The target was a TNase-like domain-containing protein.

Target sequence: MFQMSRSVTLCLTLSVLAWPVLAKPPVVTGSAYAIDGDTLVIKRRHVRLFGIDAFEHDQTCGRFRCGVEATSALRGLMEGRIITCRQQDHDQYGRIVAICKLPSGLDLGAEMVRRGLAVDYRSFTLDYMDEEADARAHKRGAWARGFQSPVQYRREHPR

Starting nanobody, numbered sequentially along the chain: EVQLVESGGRLVRTGGSLRLSCAASGFTISTHKMGWFRQAPGKEREVVAAITISRDYTWHADFVKGRFTISRDNAKNTVYLQMNSLKPEDTAVYYCAAKRLGADRSSGGRNYYWGQGTQVTVSS

Predicted complex (target, then binder):
């Protein structure tokens, strides 16, 4: 009796099912440049910073040009540095959604929120609430004057 | 072992009120970021309200602002969601979540502890 049954074939199917959930997310490393306050390009790939929502480029916060300042700040943070982005997801357009860090370990998204140039993107995460609370308490960036959220701004200024 | 248990979800009429509870065990809620999420059929999960550890800062989504209030009772190790002026569009499964200590930031809840969810249904 051979009982192939063994089922050996069963093992194969199991392998397909047991894809490791603990595999580390893909990482991309290199020089980058800012498109706006929460989007950068690295190795020709568009990367959306995970968990934050930066002011839109044309957006102002009272007399403060919060959109322009957000773009300029991200650009300055990355200037002359190698950026490491750990992919968290893809959006519906195939852009990488990632947490991106300086060589020092500084989280670019966290710093944008801490400066009051982006807010926590709460549709999907609580991750940057502490940085937002800190920016609010110290009246940094947009918090100094009050502002319309980037989500609400986009609703009122569709493209 | 960490556990979050939601309770209080039920059927209520439009305009009614409901309080959800999230009892935590295996950790102290005051040391963790906590939030309420909801998911309606065919929709993505969304944050409803949150409370942080660093400044006792609370946040509420615009679609519930003025109607829902997150709070916590550290002595009972419990987080609450008081829901007033309920609408049919508030119908969803409501989840309590706690951010794992030391975990990297992520989407999709991989770095959170999650409760099992409690169903809230608002009828006209």
């Amino acid at each position: 009796m051979f009982q192939m049954s063994r089922s050996v074939t069963l093992c194969l199917t199991l392998s397909v099912l047991a894809w490791p959930v603990l595999a580390k997310p893909p990482v991309v490393t290199g020089s980058a440049y800012a498109i706006d306050g929460d989007t950068l390009v690295i190795k020709r790939r568009h990367v959306r910073l995970f968990g934050i929502d930066a002011f839109e480029h044309d957006q102002t916060c009272g007399r403060f040009r919060c959109g322009v300042e957000a773009t300029s700040a991200l650009r300055g943070l990355m200037e002359g540095r190698i950026i490491t982005c750990r992919q968290q997801d893809h959006d519906q357009y195939g852009r990488i959604v990632a947490i991106c860090k300086l060589p020092s370990g500084l989280d670019l998204g966290a710093e944008m929120v801490r400066r009051g140039l982006a807010v926590d993107y709460r549709s999907f995460t609580l991750d940057y609430m502490d940085e937002e609370a800190d920016a609010r308490a110290h009246k940094r960036g947009a918090w100094a004057r009050g502002f319309q959220s980037p989500v609400q701004y986009r609703r009122e200024h569709p493209r | 072992e960490v556990q979050l248990v939601e309770s209080g979800g039920r059927l209520v009429r439009t305009g009614g009120s409901l309080r959800l509870s999230c009892a935590a065990s295996g950790f102290t809620i005051s040391t963790h970021k906590m939030g309420w999420f909801r998911q309606a059929p065919g929709k993505e999960r969304e944050v409803v309200a949150a409370i942080t550890i660093s400044r006792d800062y609370t946040w509420h989504a615009d679609f519930v602002k003025g109607r829902f209030t997150i709070s916590r009772d550290n002595a009972k190790n419990t987080v609450y969601l008081q829901m007033n002026s309920l609408k049919p569009e508030d119908t969803a499964v409501y989840y309590c979540a706690a951010k794992r200590l030391g975990a990297d930031r992520s989407s999709g809840g991989r770095n959170y502890y999650w409760g099992q969810g409690t169903q809230v249904t608002v009828s006209s």

All structures and binding outcomes here are predictions from modelled complexes, not measurements.

We begin with Y112D in the binder's CDR3, which lowered predicted affinity relative to the starting design. The tyrosine had rested against target L126 and hydrogen-bonded to its backbone and to T125 and D127. The variant could not be placed reliably, but aspartate probably covered the leucine poorly and brought a like charge near D127.

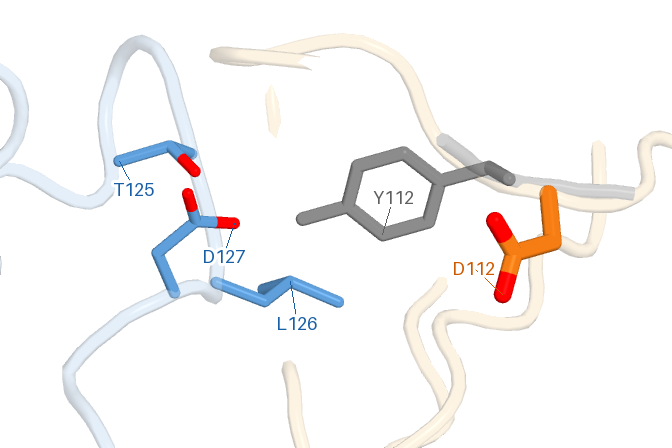
Binder Y112D beside target T125, L126 and D127, with the old side chain gray, the new one orange and target residues blue. These views use one predicted model apiece and draw its polar contacts as dashes; the discussion ignores those that don't recur across predictions.

Pairing Y57R in CDR2 with S107R in CDR3 also underperformed the start in silico. Binder Y57 had lain along target helix residues M129, A133 and R136 and hydrogen-bonded to E132, while S107 touched target F50. No dependable pose emerged, and neither substitution could be blamed individually.

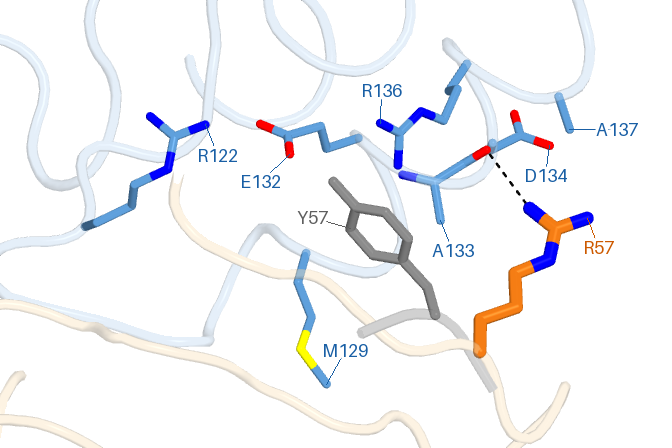
Y57R with nearby target residues, including M129, E132, A133 and R136.

With Y57L alone, computed binding went down as well. The binding geometry was again uncertain, though the result suggested that hydrophobicity by itself could not replace the tyrosine's ring and its hydrogen bond to target E132.

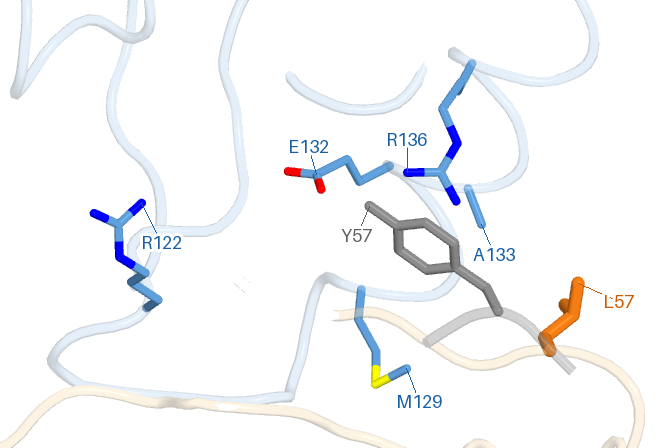
Y57L with target R122, M129, E132, A133 and R136.

S106G, in CDR3, raised predicted affinity and became the current lead. Glycine kept the backbone hydrogen bond to target D127, and the backbone of neighboring S107 gained one to target Q88. Glycine's flexibility may have let the loop settle more comfortably.

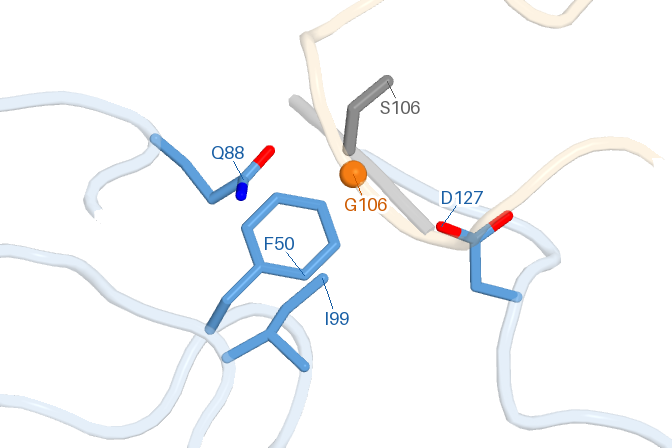
S106G with target F50, Q88, I99 and D127.

On that background, W59D in CDR2 together with Y112M left computed binding about level. Binder D59 stayed against target R122 and added a salt bridge to it, but sat near the like-charged E132. M112 gave up the tyrosine's hydrogen bonds while still covering target L126. Gains and losses may have cancelled, and neither substitution was kept.

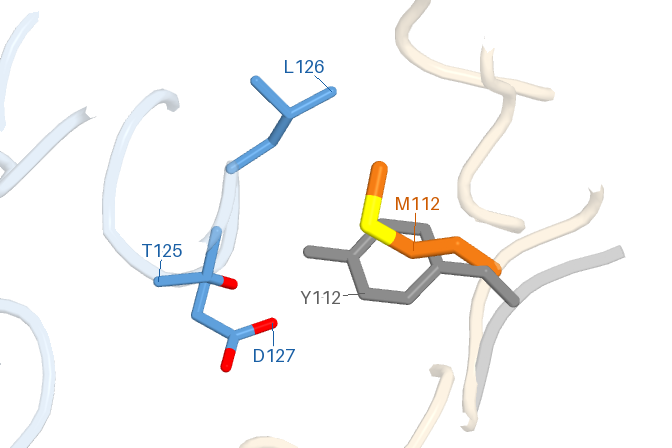
Y112M with target T125, L126 and D127.

The CDR3 substitution K99R made little difference to predicted affinity. Both side chains are long and positive, and each formed a salt bridge with target D127. The current lead retained lysine.

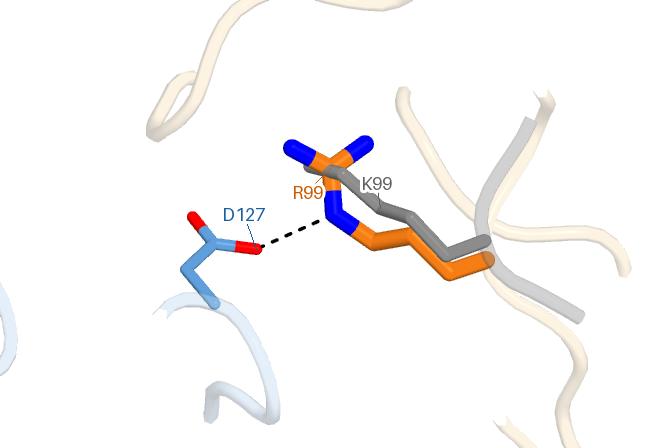
K99R with target D127.

With K33V, in CDR1, the modelled interaction got stronger, and this variant became the current lead. Lysine had formed a salt bridge with target D130 and hydrogen bonds to the backbone of L126 and D127. Valine instead nestled against L126 and M129. Binder K99 also traded its salt bridge for packing against target L126 and D127, T52 reached target A133, and S107 lost its bond to Q88. Covering this hydrophobic patch seemed to be worth more than the polar contacts surrendered.

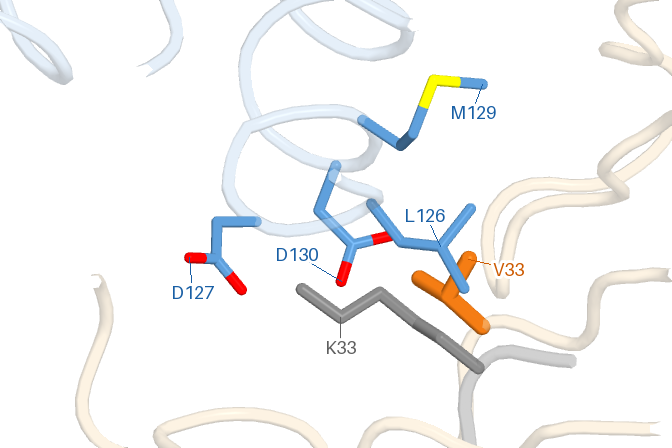
K33V with target L126, D127, M129 and D130.

K99S was predicted to impair binding. Serine still touched target L126 but no longer reached D127, and the binder shifted, losing the G106 backbone bond to D127. New links from binder R100 to target Q88 and D127 apparently did not compensate, suggesting that position 99 needed a larger side chain.

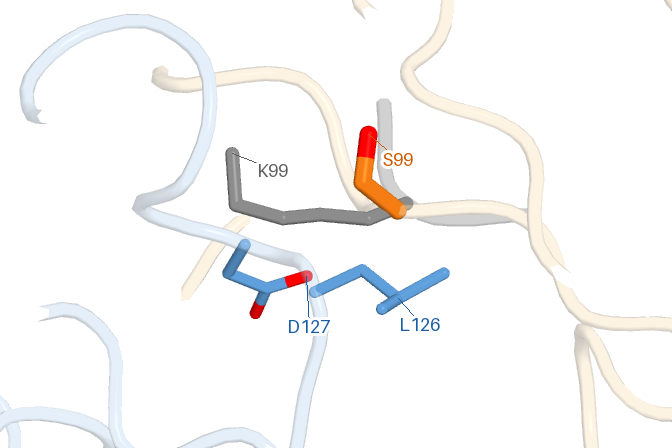
K99S with target L126 and D127, the old binder overlaid on the new pose.

Predicted affinity fell sharply with R105W in CDR3. Arginine had formed salt bridges with target D107 and E131, bonded to the D127 backbone and lain against D127 and Y128. In a shifted pose, tryptophan sat instead by target T84, R86, I99 and K101, and binder G106 lost its bond to D127. The bulky ring probably did not fit the arginine's site.

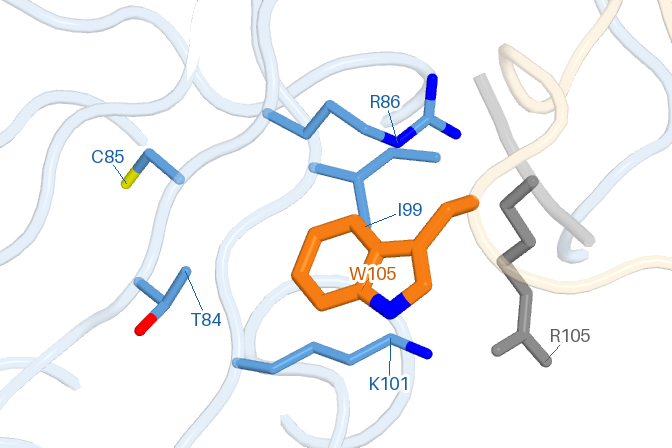
R105W with target T84, R86, I99 and K101, the old binder overlaid on the new pose.

T52V, in CDR2, outperformed the current lead in silico and replaced it. Valine touched the same target residues, M129 and A133, but with a methyl in place of a hydroxyl, plausibly a better match for these nonpolar side chains. Binder R55 also gained a salt bridge to target D130 and contact with A133 and D134.

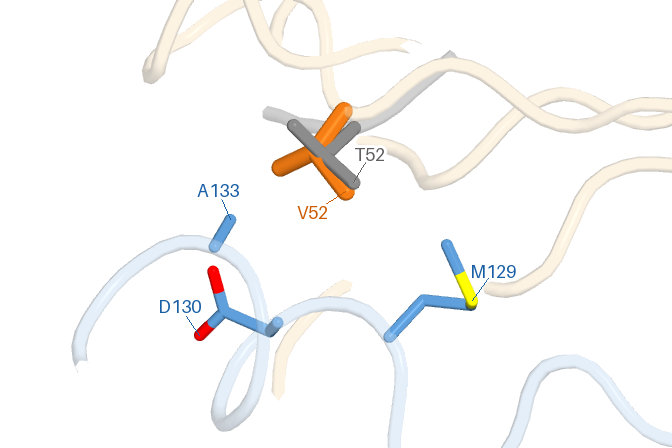
T52V with target M129, D130 and A133.

Computed binding barely moved with Y57D, which was not carried forward. The tyrosine had by then spanned target M129, E132, A133, R136 and W143. Aspartate kept the A133 contact and formed a salt bridge with R136. That pairing, unavailable to leucine or arginine, may have offset the lost ring, although those substitutions were made on an earlier background.

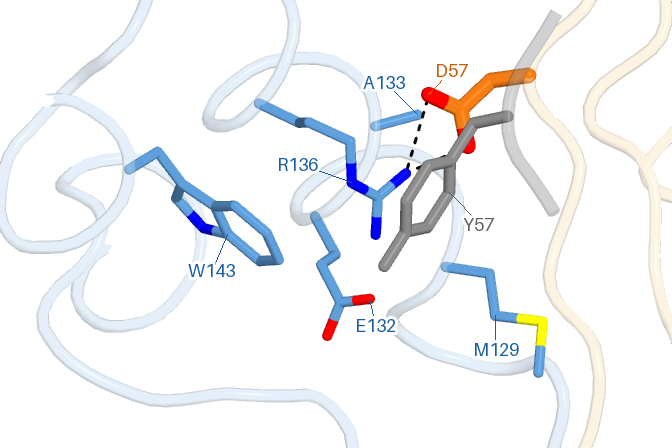
Y57D with target M129, E132, A133, R136 and W143.

A50Y, also in CDR2, made the modelled interaction far weaker. Alanine had touched target M129, and tyrosine added R122 and L126. However, binder V47 lost contact with target F124 and T125, as did binder Y57 with target W143. The large ring seemed to act as a wedge, holding neighboring surfaces apart.

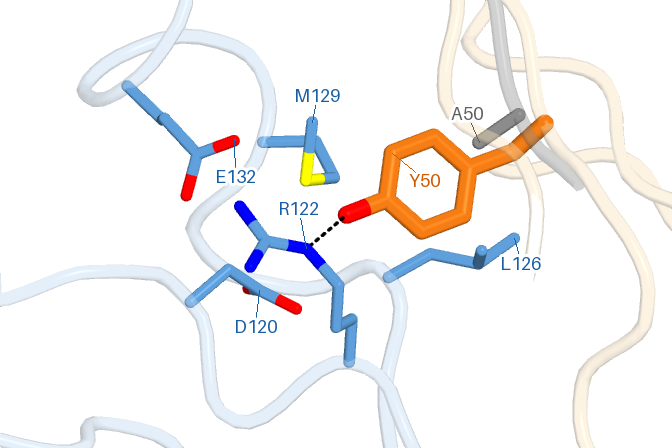
A50Y with target D120, R122, L126, M129 and E132.

With R105N, predicted affinity held roughly steady, and the current lead stood. Asparagine lost the salt bridges to target D107 and E131 but stayed against D127 and Y128, while binder K99 picked up a bond to the D127 backbone. Set beside the tryptophan variant, this suggested that fit mattered more here than charge.

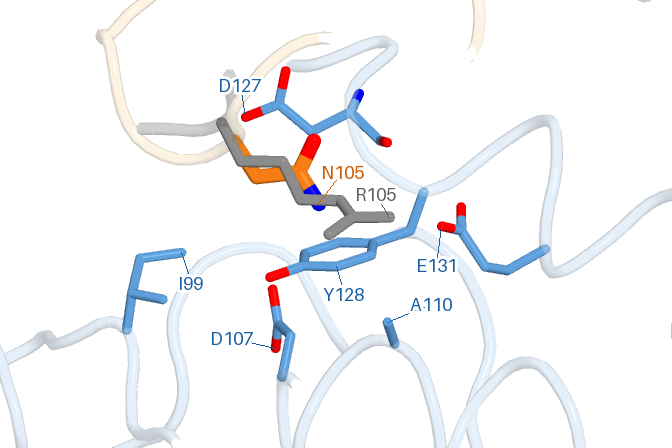
R105N with nearby target residues, including D107, D127, Y128 and E131.

Computed binding went down with R55G in CDR2. Arginine had formed salt bridges with target D130 and D134 and leaned on A133 and D134. Glycine made no lasting contact, and binder L101 came away from target D130. Leaving this stretch of helix uncovered was the likely cost.

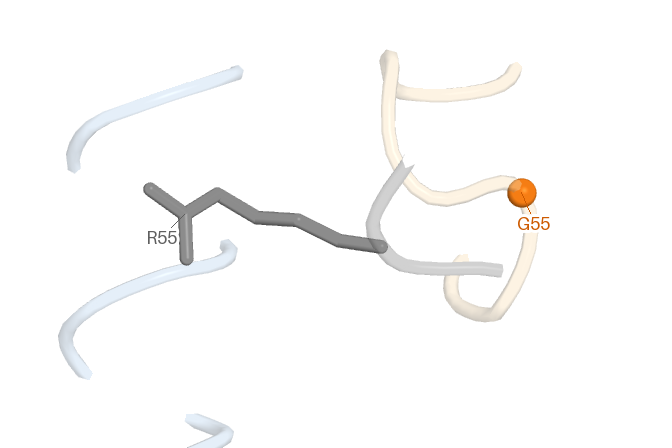
R55G, the old binder overlaid on the new pose, with no target residue close enough to draw.

L101P, in CDR3, performed much like the current lead in silico and was set aside. Leucine had rested on target D130, which proline only grazed. Binder K99 gained a salt bridge to D130 as R55 lost its own, perhaps an even exchange.

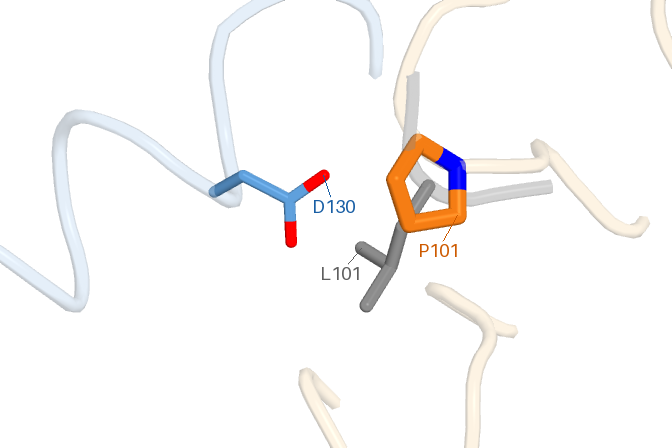
L101P with target D130.

The modelled interaction got weaker with G106R. The backbone hydrogen bond to target D127 disappeared, arginine found no stable partner, and binder K99 lost touch with target L126. Since serine and glycine had both supported that bond, the loop probably needed a small residue here.

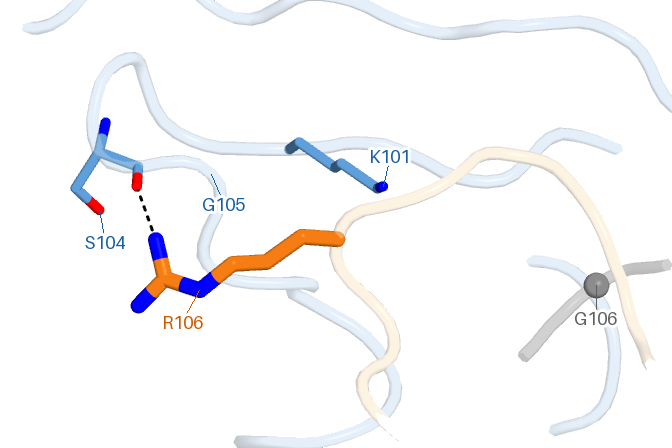
G106R with target K101, S104 and G105, the old binder overlaid on the new pose.

D56E, in CDR2, left predicted affinity essentially unchanged and was not kept. Either acid only brushed target R136, so the extra length appeared to offer little.

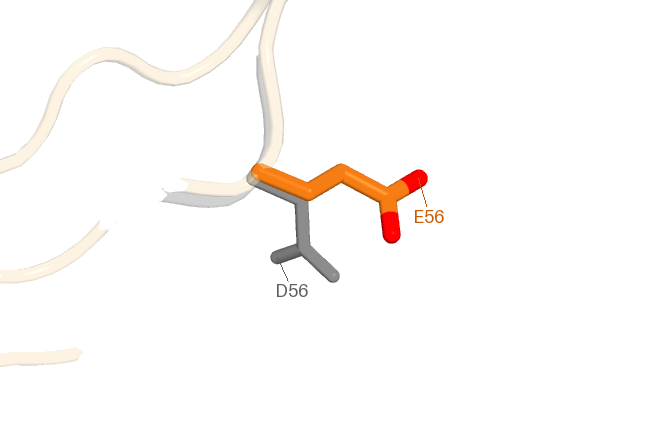
D56E, with no target residue close enough to draw.

R55L combined with K99L was predicted to improve binding, and both were kept. Binder L55 gave up the salt bridges to target D130 and D134 but still lay against A133 and D134, while L99 preserved the lysine's contacts with target L126 and D127. Leucine may have supplied similar packing without the cost of partly burying a charge, though neither substitution was tested alone.

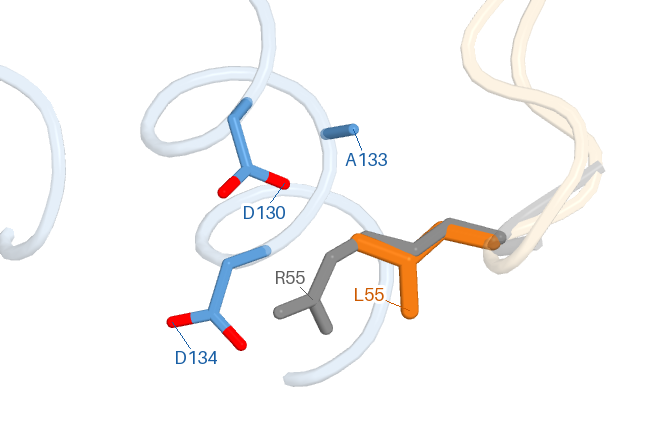
R55L with target D130, A133 and D134.

That variant was the best overall. It carried K33V, T52V, R55L, K99L and S106G, its interface was modelled with confidence, and its predicted affinity stood far above that of the start.

Final sequence: EVQLVESGGRLVRTGGSLRLSCAASGFTISTHVMGWFRQAPGKEREVVAAIVISLDYTWHADFVKGRFTISRDNAKNTVYLQMNSLKPEDTAVYYCAALRLGADRGSGGRNYYWGQGTQVTVSS

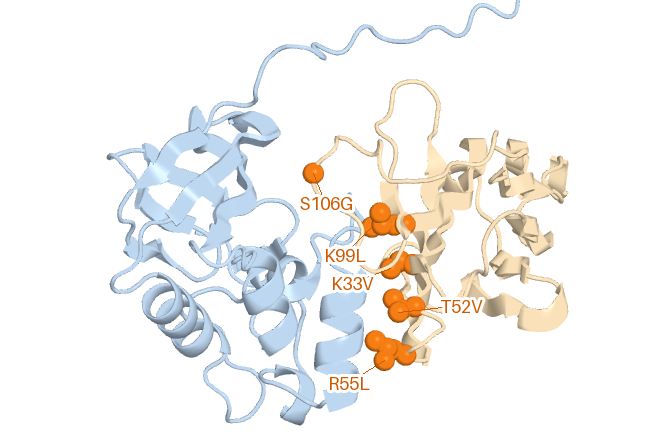
The whole final complex, with the target pale blue, the binder pale orange and side chains that differ from the start as orange spheres.

Taken together, the predictions favored a binder that covered the target's R122 to Y128 loop and the following helix with snug, largely nonpolar side chains, despite the many acidic residues there. Around target L126, M129 and A133, that meant valine at binder positions 33 and 52, a small alanine at 50 and, as a pair, leucines at 55 and 99. Framework F37 and V47, with W59, also lined the target loop.

The favored polar contacts centered on target D127, held by binder Y112, R105 and the backbone of G106. Position 105 also accepted asparagine, and position 57 took either tyrosine along the helix or aspartate paired with target R136. Salt bridges often appeared dispensable. The predictions argued against bulky rings at 50 and 105, arginine at 106, leucine at 57, aspartate at 112, and trimming 55 or 99 to a very small residue.